The target was an aspartyl protease from unclassified Acidobacteriota, or possibly one domain of it.

Target sequence: MKAGVPAMGMFEVKVKLASLTAPGRTEEVSLLVDTGATLSWIPREVLQKLGVTALSRLPFSLADGRRLERDVTAVLVTFDGRKAPVEVAFGEPGEEAVLGATALEGLGFMVEPVAKKLIPRDLLAL

Starting nanobody (VHH) sequence: DVQLVESGGGLVQPGGSLRLSCAASGDPISRYTVGWYRQAPGKQRELVATIFLRDLIFYADSVKGRFTISRDNAKNTVYLQMNSLRPEDTAVYYCNADSTSKVKSGDEYWGQGTLVTVSS

Predicted starting complex, target first:
Amino acid sequence: MKAGVPAMGMFEVKVKLASLTAPGRTEEVSLLVDTGATLSWIPREVLQKLGVTALSRLPFSLADGRRLERDVTAVLVTFDGRKAPVEVAFGEPGEEAVLGATALEGLGFMVEPVAKKLIPRDLLAL
Amino acid sequence: DVQLVESGGGLVQPGGSLRLSCAASGDPISRYTVGWYRQAPGKQRELVATIFLRDLIFYADSVKGRFTISRDNAKNTVYLQMNSLRPEDTAVYYCNADSTSKVKSGDEYWGQGTLVTVSS
Repeated sequence: MKAGVPAMGMFEVKVKLASLTAPGRTEEVSLLVDTGATLSWIPREVLQKLGVTALSRLPFSLADGRRLERDVTAVLVTFDGRKAPVEVAFGEPGEEAVLGATALEGLGFMVEPVAKKLIPRDLLAL
Repeated sequence: DVQLVESGGGLVQPGGSLRLSCAASGDPISRYTVGWYRQAPGKQRELVATIFLRDLIFYADSVKGRFTISRDNAKNTVYLQMNSLRPEDTAVYYCNADSTSKVKSGDEYWGQGTLVTVSS
């Protein structure tokens, strides 16, 4: 997680999140695409509205060397017709909401940085 | 590090059942998110089912209601019970253990695969 770092050259996408146990419970959220973050970070209020509970609590290292712990859960992420279950961290107020590397891999997208959009990986695997 | 060995594949008629096993050694399987993937000839590998920590489970739409993933920590094994099998379920099935939910740098471990053939 890159708390406090300005989003230079990055872009946001709107995704739909759903509870894995109650898939009719959905929330839309805008997330900054950040391939430098392993997990996606979702605002805790959004995860609370989905009714999901923590599966684990993990330590993370920040770029400045500080360590912190965050609850982690799993949600269903949908974007542009693709969906995947991904683990996400509970983001606290003031932390950036990001779509991380594991979500991109699970959904099968790549980042096109010039066009600032996500493109399907399997369309390029010819 | 964890080592994974799949077993339980074979030839079965449509409508039949198989149970796949993913036996782990070297580390407790309970420390990992475990997924079953499958790859048919000429197709990309696709996710079939995932069991997360605390036994939270996901199934792909194509198998929901027919397949059941489970974990037996005492046997250090994850299972995929496959019922009502169809010809389109024919594939090599792989299990994957992902440590992303741990402090480590997201290492993935894969088995060698087990072949499931569903045909008359």

All structures and effects on binding were computed, not measured.

## Trial 1: Thr33 and Arg54

The starting nanobody was the first template, meaning the best design so far. It received glutamate in place of Thr33 in CDR1 and glutamine in place of Arg54 in CDR2 (numbered sequentially along the chain). Thr33 had hydrogen-bonded to target Glu87, while Arg54 had lain against target Leu55 and hydrogen-bonded to its backbone.

Computed binding went down sharply, and the variant could not be placed reliably on the target. Repulsion between the new glutamate and target Glu87 was a plausible cause, although the two edits were not separated.

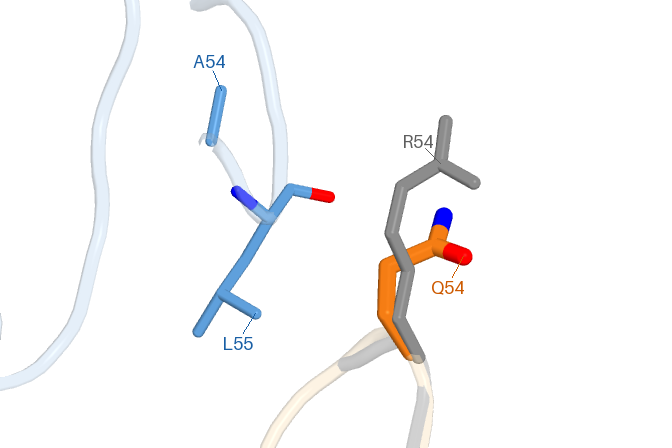
Glutamine (orange) in place of Arg54 (gray), overlaid on the template's pose, with target Ala54 and Leu55 (blue). Throughout, dashed lines are the polar contacts of just the one model drawn; the description keeps to bonds found in a majority of the models.

## Trial 2: Thr33 and Val103

The edits were proline in place of Thr33, the partner of target Glu87, and arginine in place of Val103, a CDR3 residue that had grazed target Pro59.

The predicted effect was strongly negative, with no dependable model of the complex. Proline lacks a hydroxyl and constrains the backbone, so it may have cost the bond to target Glu87, but the bulky arginine could also have contributed.

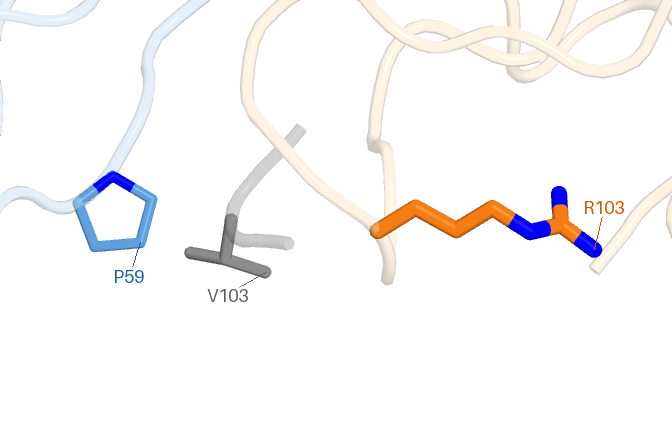
Arginine in place of Val103, overlaid on the template's pose, with target Pro59.

## Trial 3: Phe52

This trial put tryptophan in place of Phe52 in CDR2. The phenyl ring had rested against target Leu20, Leu55, Ala74, Pro85 and Glu87.

Predicted binding was greatly reduced, and the binding mode became uncertain. The mostly nonpolar patch around the ring probably could not accommodate the larger indole.

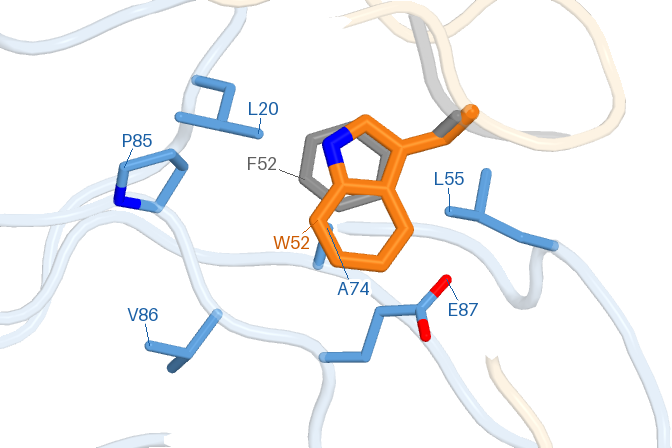
Tryptophan in place of Phe52, overlaid on the template's pose, with target Leu20, Leu55, Ala74, Pro85, Val86 and Glu87.

## Trial 4: Phe52 and Arg54

Methionine in place of Phe52 was combined with glutamine in place of Arg54. Both original residues had counted target Leu55 among their contacts.

Computed binding fell steeply, leaving no trustworthy contacts to examine. Flexible methionine may have been a poor substitute for a flat ring, though the glutamine's share of the loss was unknown.

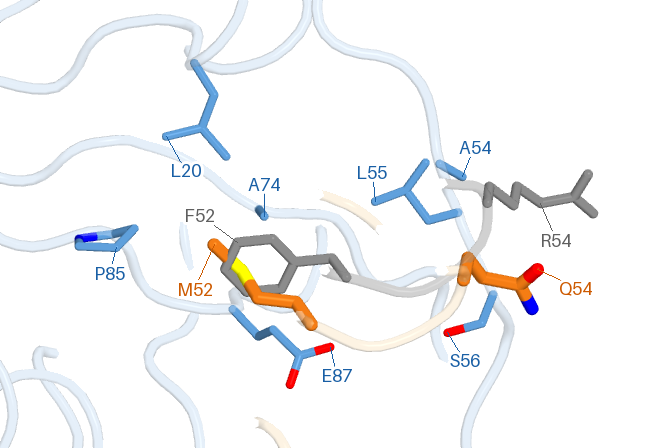
Methionine in place of Phe52 and glutamine in place of Arg54, with target Leu20, Ala54, Leu55, Ser56, Ala74, Pro85 and Glu87.

## Trial 5: Phe52 and Lys102

The binder received leucine in place of Phe52, on the same nonpolar patch, and serine in place of Lys102, a CDR3 residue without a consistent target contact.

Predicted binding was much reduced, and no clear orientation emerged. Loss of the ring was the likelier cause. Together, trials 3 to 5 suggested that the patch needed the shape of phenylalanine as well as its hydrophobicity.

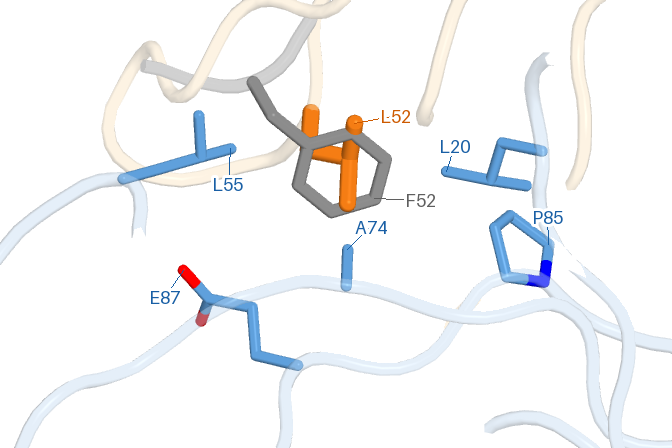
Leucine in place of Phe52, with target Leu20, Leu55, Ala74, Pro85 and Glu87.

## Trial 6: Phe58

The single edit was asparagine in place of Phe58, whose ring in CDR2 had covered target Leu20, Leu76 and Pro85.

It had a large negative predicted effect, and the complex was poorly defined. A short polar amide presumably could not bury these hydrocarbon side chains as the ring had.

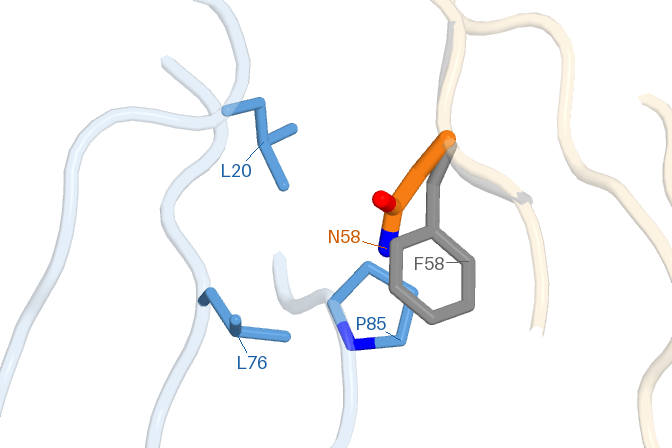
Asparagine in place of Phe58, overlaid on the template's pose, with target Leu20, Leu76 and Pro85.

## Trial 7: Ile57

Glutamate was tried in place of Ile57, a CDR2 residue that had only brushed target Leu20.

Computed binding dropped far below that of the template, with no reliable placement of the nanobody. So slight a contact did not explain the loss, and the isoleucine may instead have supported the conformation of CDR2.

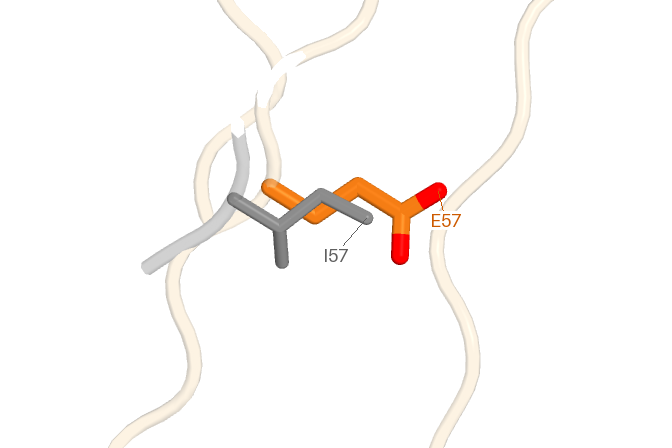
Glutamate in place of Ile57, with no target residue near enough to draw.

## Trial 8: Ile57 again

Tryptophan in place of Ile57 put a large aromatic group at the same position on the fringe of target Leu20.

The predicted effect was again strongly negative, and the docking was uncertain. Since both a charged and an aromatic replacement fared badly, the loop may have depended on the compact, branched shape of isoleucine.

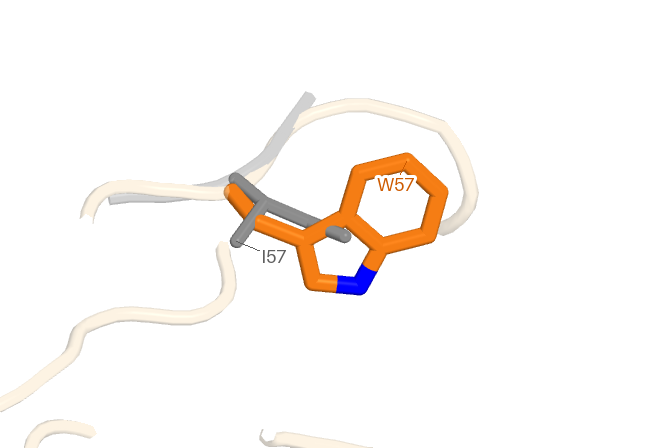
Tryptophan in place of Ile57, with no target residue within drawing range.

## Trial 9: Thr100 and Ser105

CDR3 of the still unaltered template received tyrosine in place of Thr100 and arginine in place of Ser105. Thr100 had made only glancing contact with target Thr38, Leu39, Leu58, Glu87 and Thr102, and Ser105 had lacked a regular partner.

Predicted binding was improved, and the variant became the template. Tyr100 settled against target Leu39, Glu87 and Thr102, while Arg105 formed a salt bridge with Glu105 on a target helix. The longer side chains seemed to span gaps that the short ones had left open, and either or both could have supplied the gain.

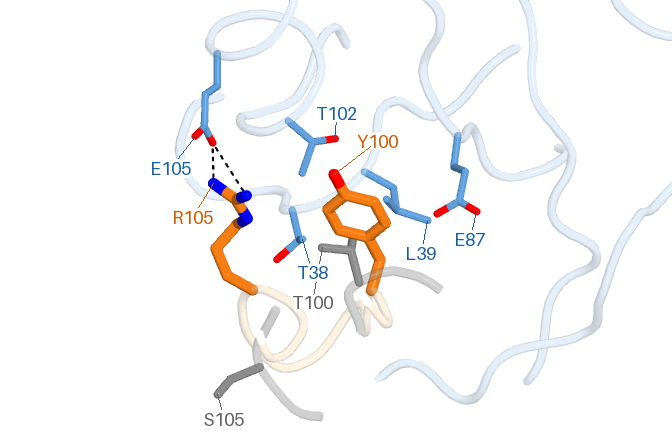
Tyrosine in place of Thr100 and arginine in place of Ser105, with target Thr38, Leu39, Glu87, Thr102 and Glu105.

## Trial 10: Leu53 and Lys102

Isoleucine in place of Leu53 in CDR2 accompanied tyrosine in place of Lys102. In the new template, Leu53 had lightly touched target Leu55 and Ser56, and Lys102 had skimmed target Pro59 and Ser61.

Computed binding went down by a wide margin, and no convincing complex was obtained. The faint original contacts offered little explanation. Branching nearer the CDR2 backbone or extra bulk in CDR3 might have distorted a loop.

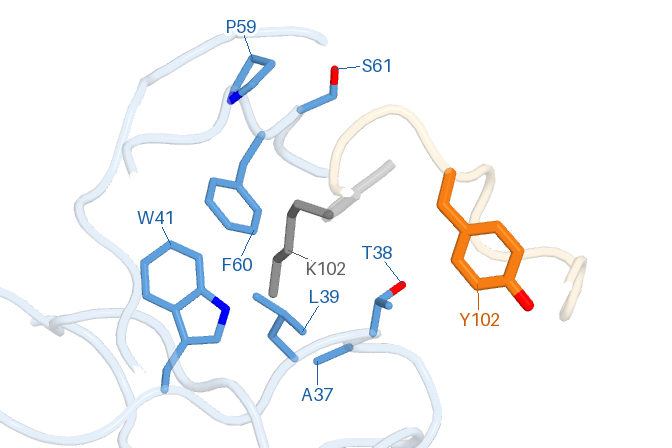
Tyrosine in place of Lys102, overlaid on the template's pose, with target Ala37, Thr38, Leu39, Trp41, Pro59, Phe60 and Ser61.

## Trial 11: Phe58 and Ser101

This variant had glutamine in place of Phe58, the ring on target Leu20, Leu76 and Pro85, and alanine in place of Ser101, which had just reached target Pro59 from CDR3.

Predicted binding was severely reduced, and the new contacts could not be assigned. The resemblance to trial 6 pointed to the exchange of a ring for a polar amide, without excluding an effect of the alanine.

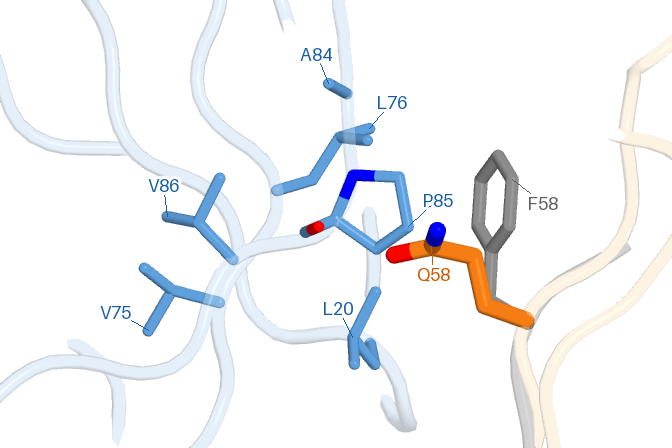
Glutamine in place of Phe58, overlaid on the template's pose, with target Leu20, Val75, Leu76, Ala84, Pro85 and Val86.

## Trial 12: Phe58 again

Tyrosine in place of Phe58 was the only edit, again at the position facing target Leu20, Leu76 and Pro85.

Computed binding went up, and Tyr58 joined the template. Its ring kept the same partners, consistent with a preference for an aromatic side chain there. No hydrogen bond to the target was identified for the added hydroxyl, so the contacts did not account for the gain.

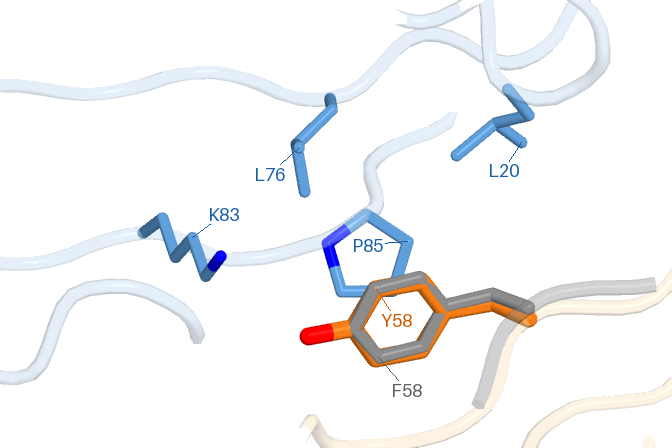
Tyrosine in place of Phe58, with target Leu20, Leu76, Lys83 and Pro85.

## Trial 13: Tyr58 and Tyr100

The edits were valine in place of Tyr58 and lysine in place of Tyr100. Tyr58 had covered target Leu20, Leu76 and Pro85, while in this template's model Tyr100 had leaned on target Glu87.

The predicted effect was negative and large, with no well-defined binding mode. Valine was probably too short to replace a ring, and any attraction between lysine and target Glu87 seemed insufficient to offset the lost aromatic packing.

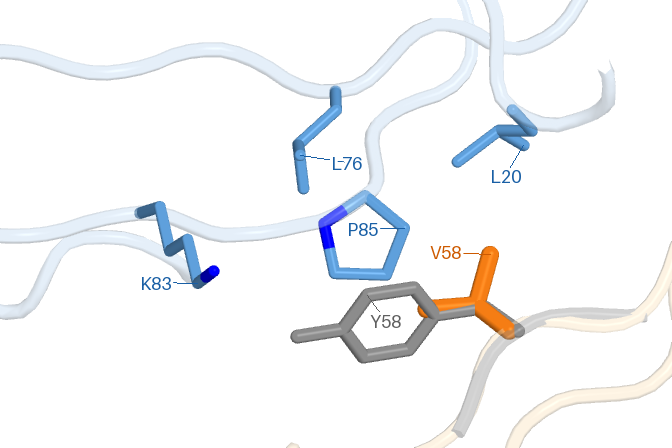
Valine in place of Tyr58, overlaid on the template's pose, with target Leu20, Leu76, Lys83 and Pro85.

## Trial 14: Arg54 and Val103

Lysine in place of Arg54 was paired with glycine in place of Val103. Arg54 had contacted target Leu55 and hydrogen-bonded to its backbone, whereas Val103 had no persistent partner in this template.

The predicted effect was positive, and both edits were carried forward. Lys54 stayed against target Leu55 but bonded to the backbone of target Ala54. Gly103 made a main-chain hydrogen bond with the backbone of target Pro59, and binder Tyr100 gained contact with target Thr38. Small, flexible glycine may have let CDR3 approach more closely, although neither edit was tested alone.

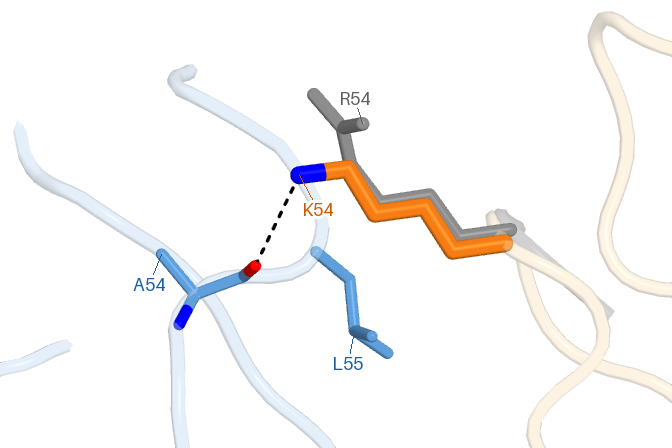
Lysine in place of Arg54, with target Ala54 and Leu55.

## Trial 15: Lys54 and Lys104

Arginine returned in place of Lys54, alongside glycine in place of Lys104 in CDR3. Lys54 had engaged target Ala54 and Leu55, and Lys104 had made marginal contact with target Thr38.

Predicted binding was reduced, so the template was kept. Arg54 resumed its packing and backbone hydrogen bond with target Leu55, while Gly104 only grazed target Thr38, Pro59 and Phe60. A second consecutive glycine may have left CDR3 too mobile, but the reversion could also have mattered.

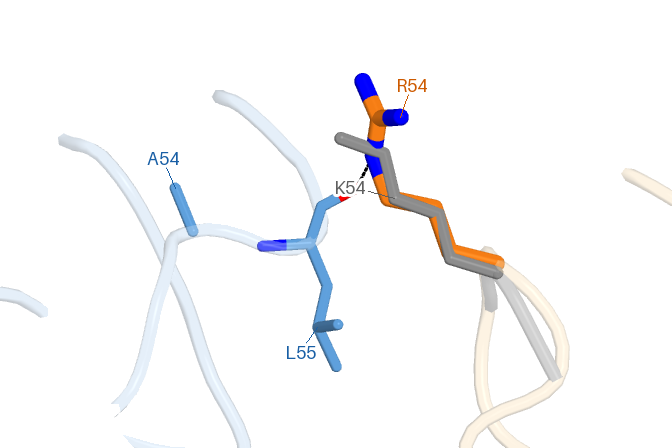
Arginine in place of Lys54, with target Ala54 and Leu55.

## Trial 16: Lys54 and Asp98

Arginine in place of Lys54, the partner of target Ala54 and Leu55, now came with lysine in place of Asp98, a CDR3 residue with no stable hold on the target.

Predicted binding was essentially unchanged, and neither edit was retained. Arg54 lay against target Leu55 without a hydrogen bond, and Lys98 found no lasting partner. Unless the edits offset each other, either basic residue served at position 54, which would point to the glycine edits as the main influences in trials 14 and 15.

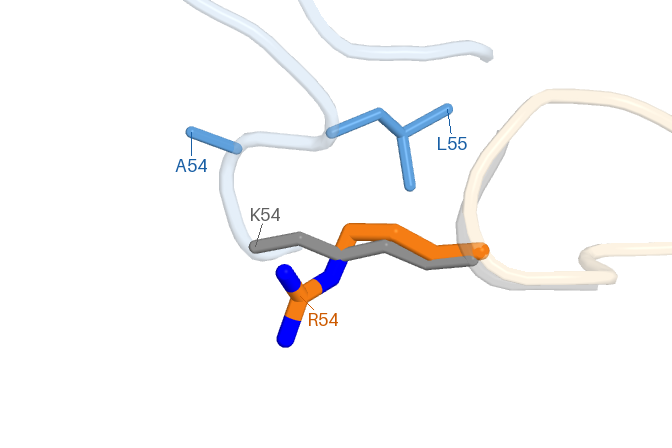
Arginine in place of Lys54, shown beside target Ala54 and Leu55.

## Trial 17: Tyr100 and Lys102

This trial put phenylalanine in place of Tyr100 and proline in place of Lys102. Tyr100 had sat against target Thr38, Leu39, Glu87 and Thr102, and Lys102 had brushed target Pro59.

Computed binding went down sharply. Phe100 kept target Glu87 but otherwise shifted to target Leu58 and Val72, while Pro102 met target Leu58 and Phe60. The backbone bond between binder Gly103 and target Pro59 disappeared. The rigid proline, the missing hydroxyl or both had apparently rearranged CDR3, at a cost that the new nonpolar contacts did not repay.

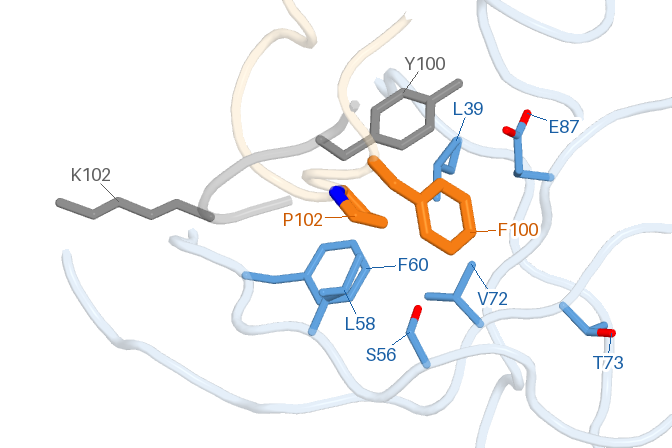
Phenylalanine in place of Tyr100 and proline in place of Lys102, with target Leu39, Ser56, Leu58, Phe60, Val72, Thr73 and Glu87.

## Trial 18: Ser99

Lysine was introduced in place of Ser99, a CDR3 residue that had not consistently reached the target.

Computed binding stayed about level, and the template was retained. Lys99 likewise made no sustained contact, which probably explained why its added length and charge mattered little.

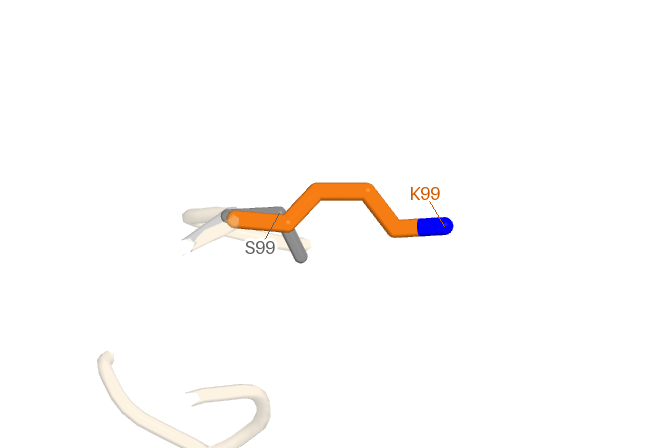
Lysine in place of Ser99, with no target residue close enough to show.

## The best design and the target's preferences

The best design came from trial 14 and differed from the start by Lys54, Tyr58, Tyr100, Gly103 and Arg105. Its predicted binding was greatly improved over that of the starting nanobody, and its interface was modelled with confidence.

Final sequence: DVQLVESGGGLVQPGGSLRLSCAASGDPISRYTVGWYRQAPGKQRELVATIFLKDLIYYADSVKGRFTISRDNAKNTVYLQMNSLRPEDTAVYYCNADSYSKGKRGDEYWGQGTLVTVSS

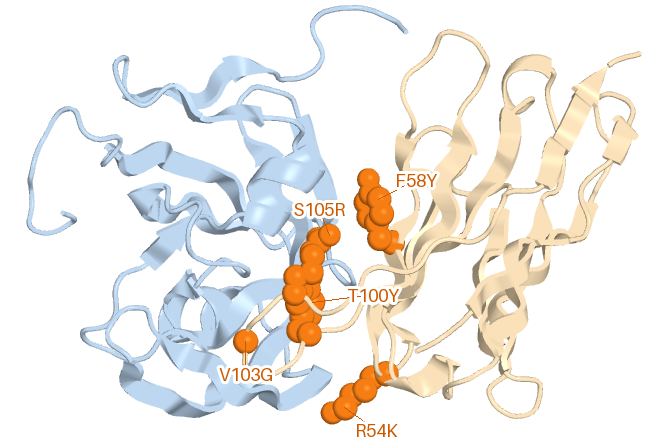
The final complex, with the target in pale blue, the binder in pale orange and the side chains that differ from the start as orange spheres.

The predictions favored aromatic CDR2 residues on the nonpolar surface formed by target Leu20, Leu55, Ala74, Leu76 and Pro85. Phenylalanine fared best at binder position 52 and tyrosine at 58, with binder Leu47 and Leu56 completing the packing. Nearby, binder Thr33 hydrogen-bonded to target Glu87, and a long basic residue at binder position 54 reached the target backbone. In the framework, Asp61 formed a salt bridge with target Lys83 and Gln44 touched target Asp122, although neither was varied.

In CDR3, the predictions favored Tyr100 against target Thr38, Leu39, Glu87 and Thr102, Gly103 bonded to the backbone of target Pro59, and Arg105 opposite target Glu105. Each arrived with another edit, so their separate contributions remained uncertain. Binder positions 98 and 99 appeared to tolerate lysine without benefit.

The predictions disfavored replacing binder Phe52 or Ile57, or removing the ring at position 58. On the less direct evidence of paired edits, they also argued against glutamate or proline at 33, glutamine at 54, loss of the tyrosine at 100, proline at 102 and a second glycine at 104.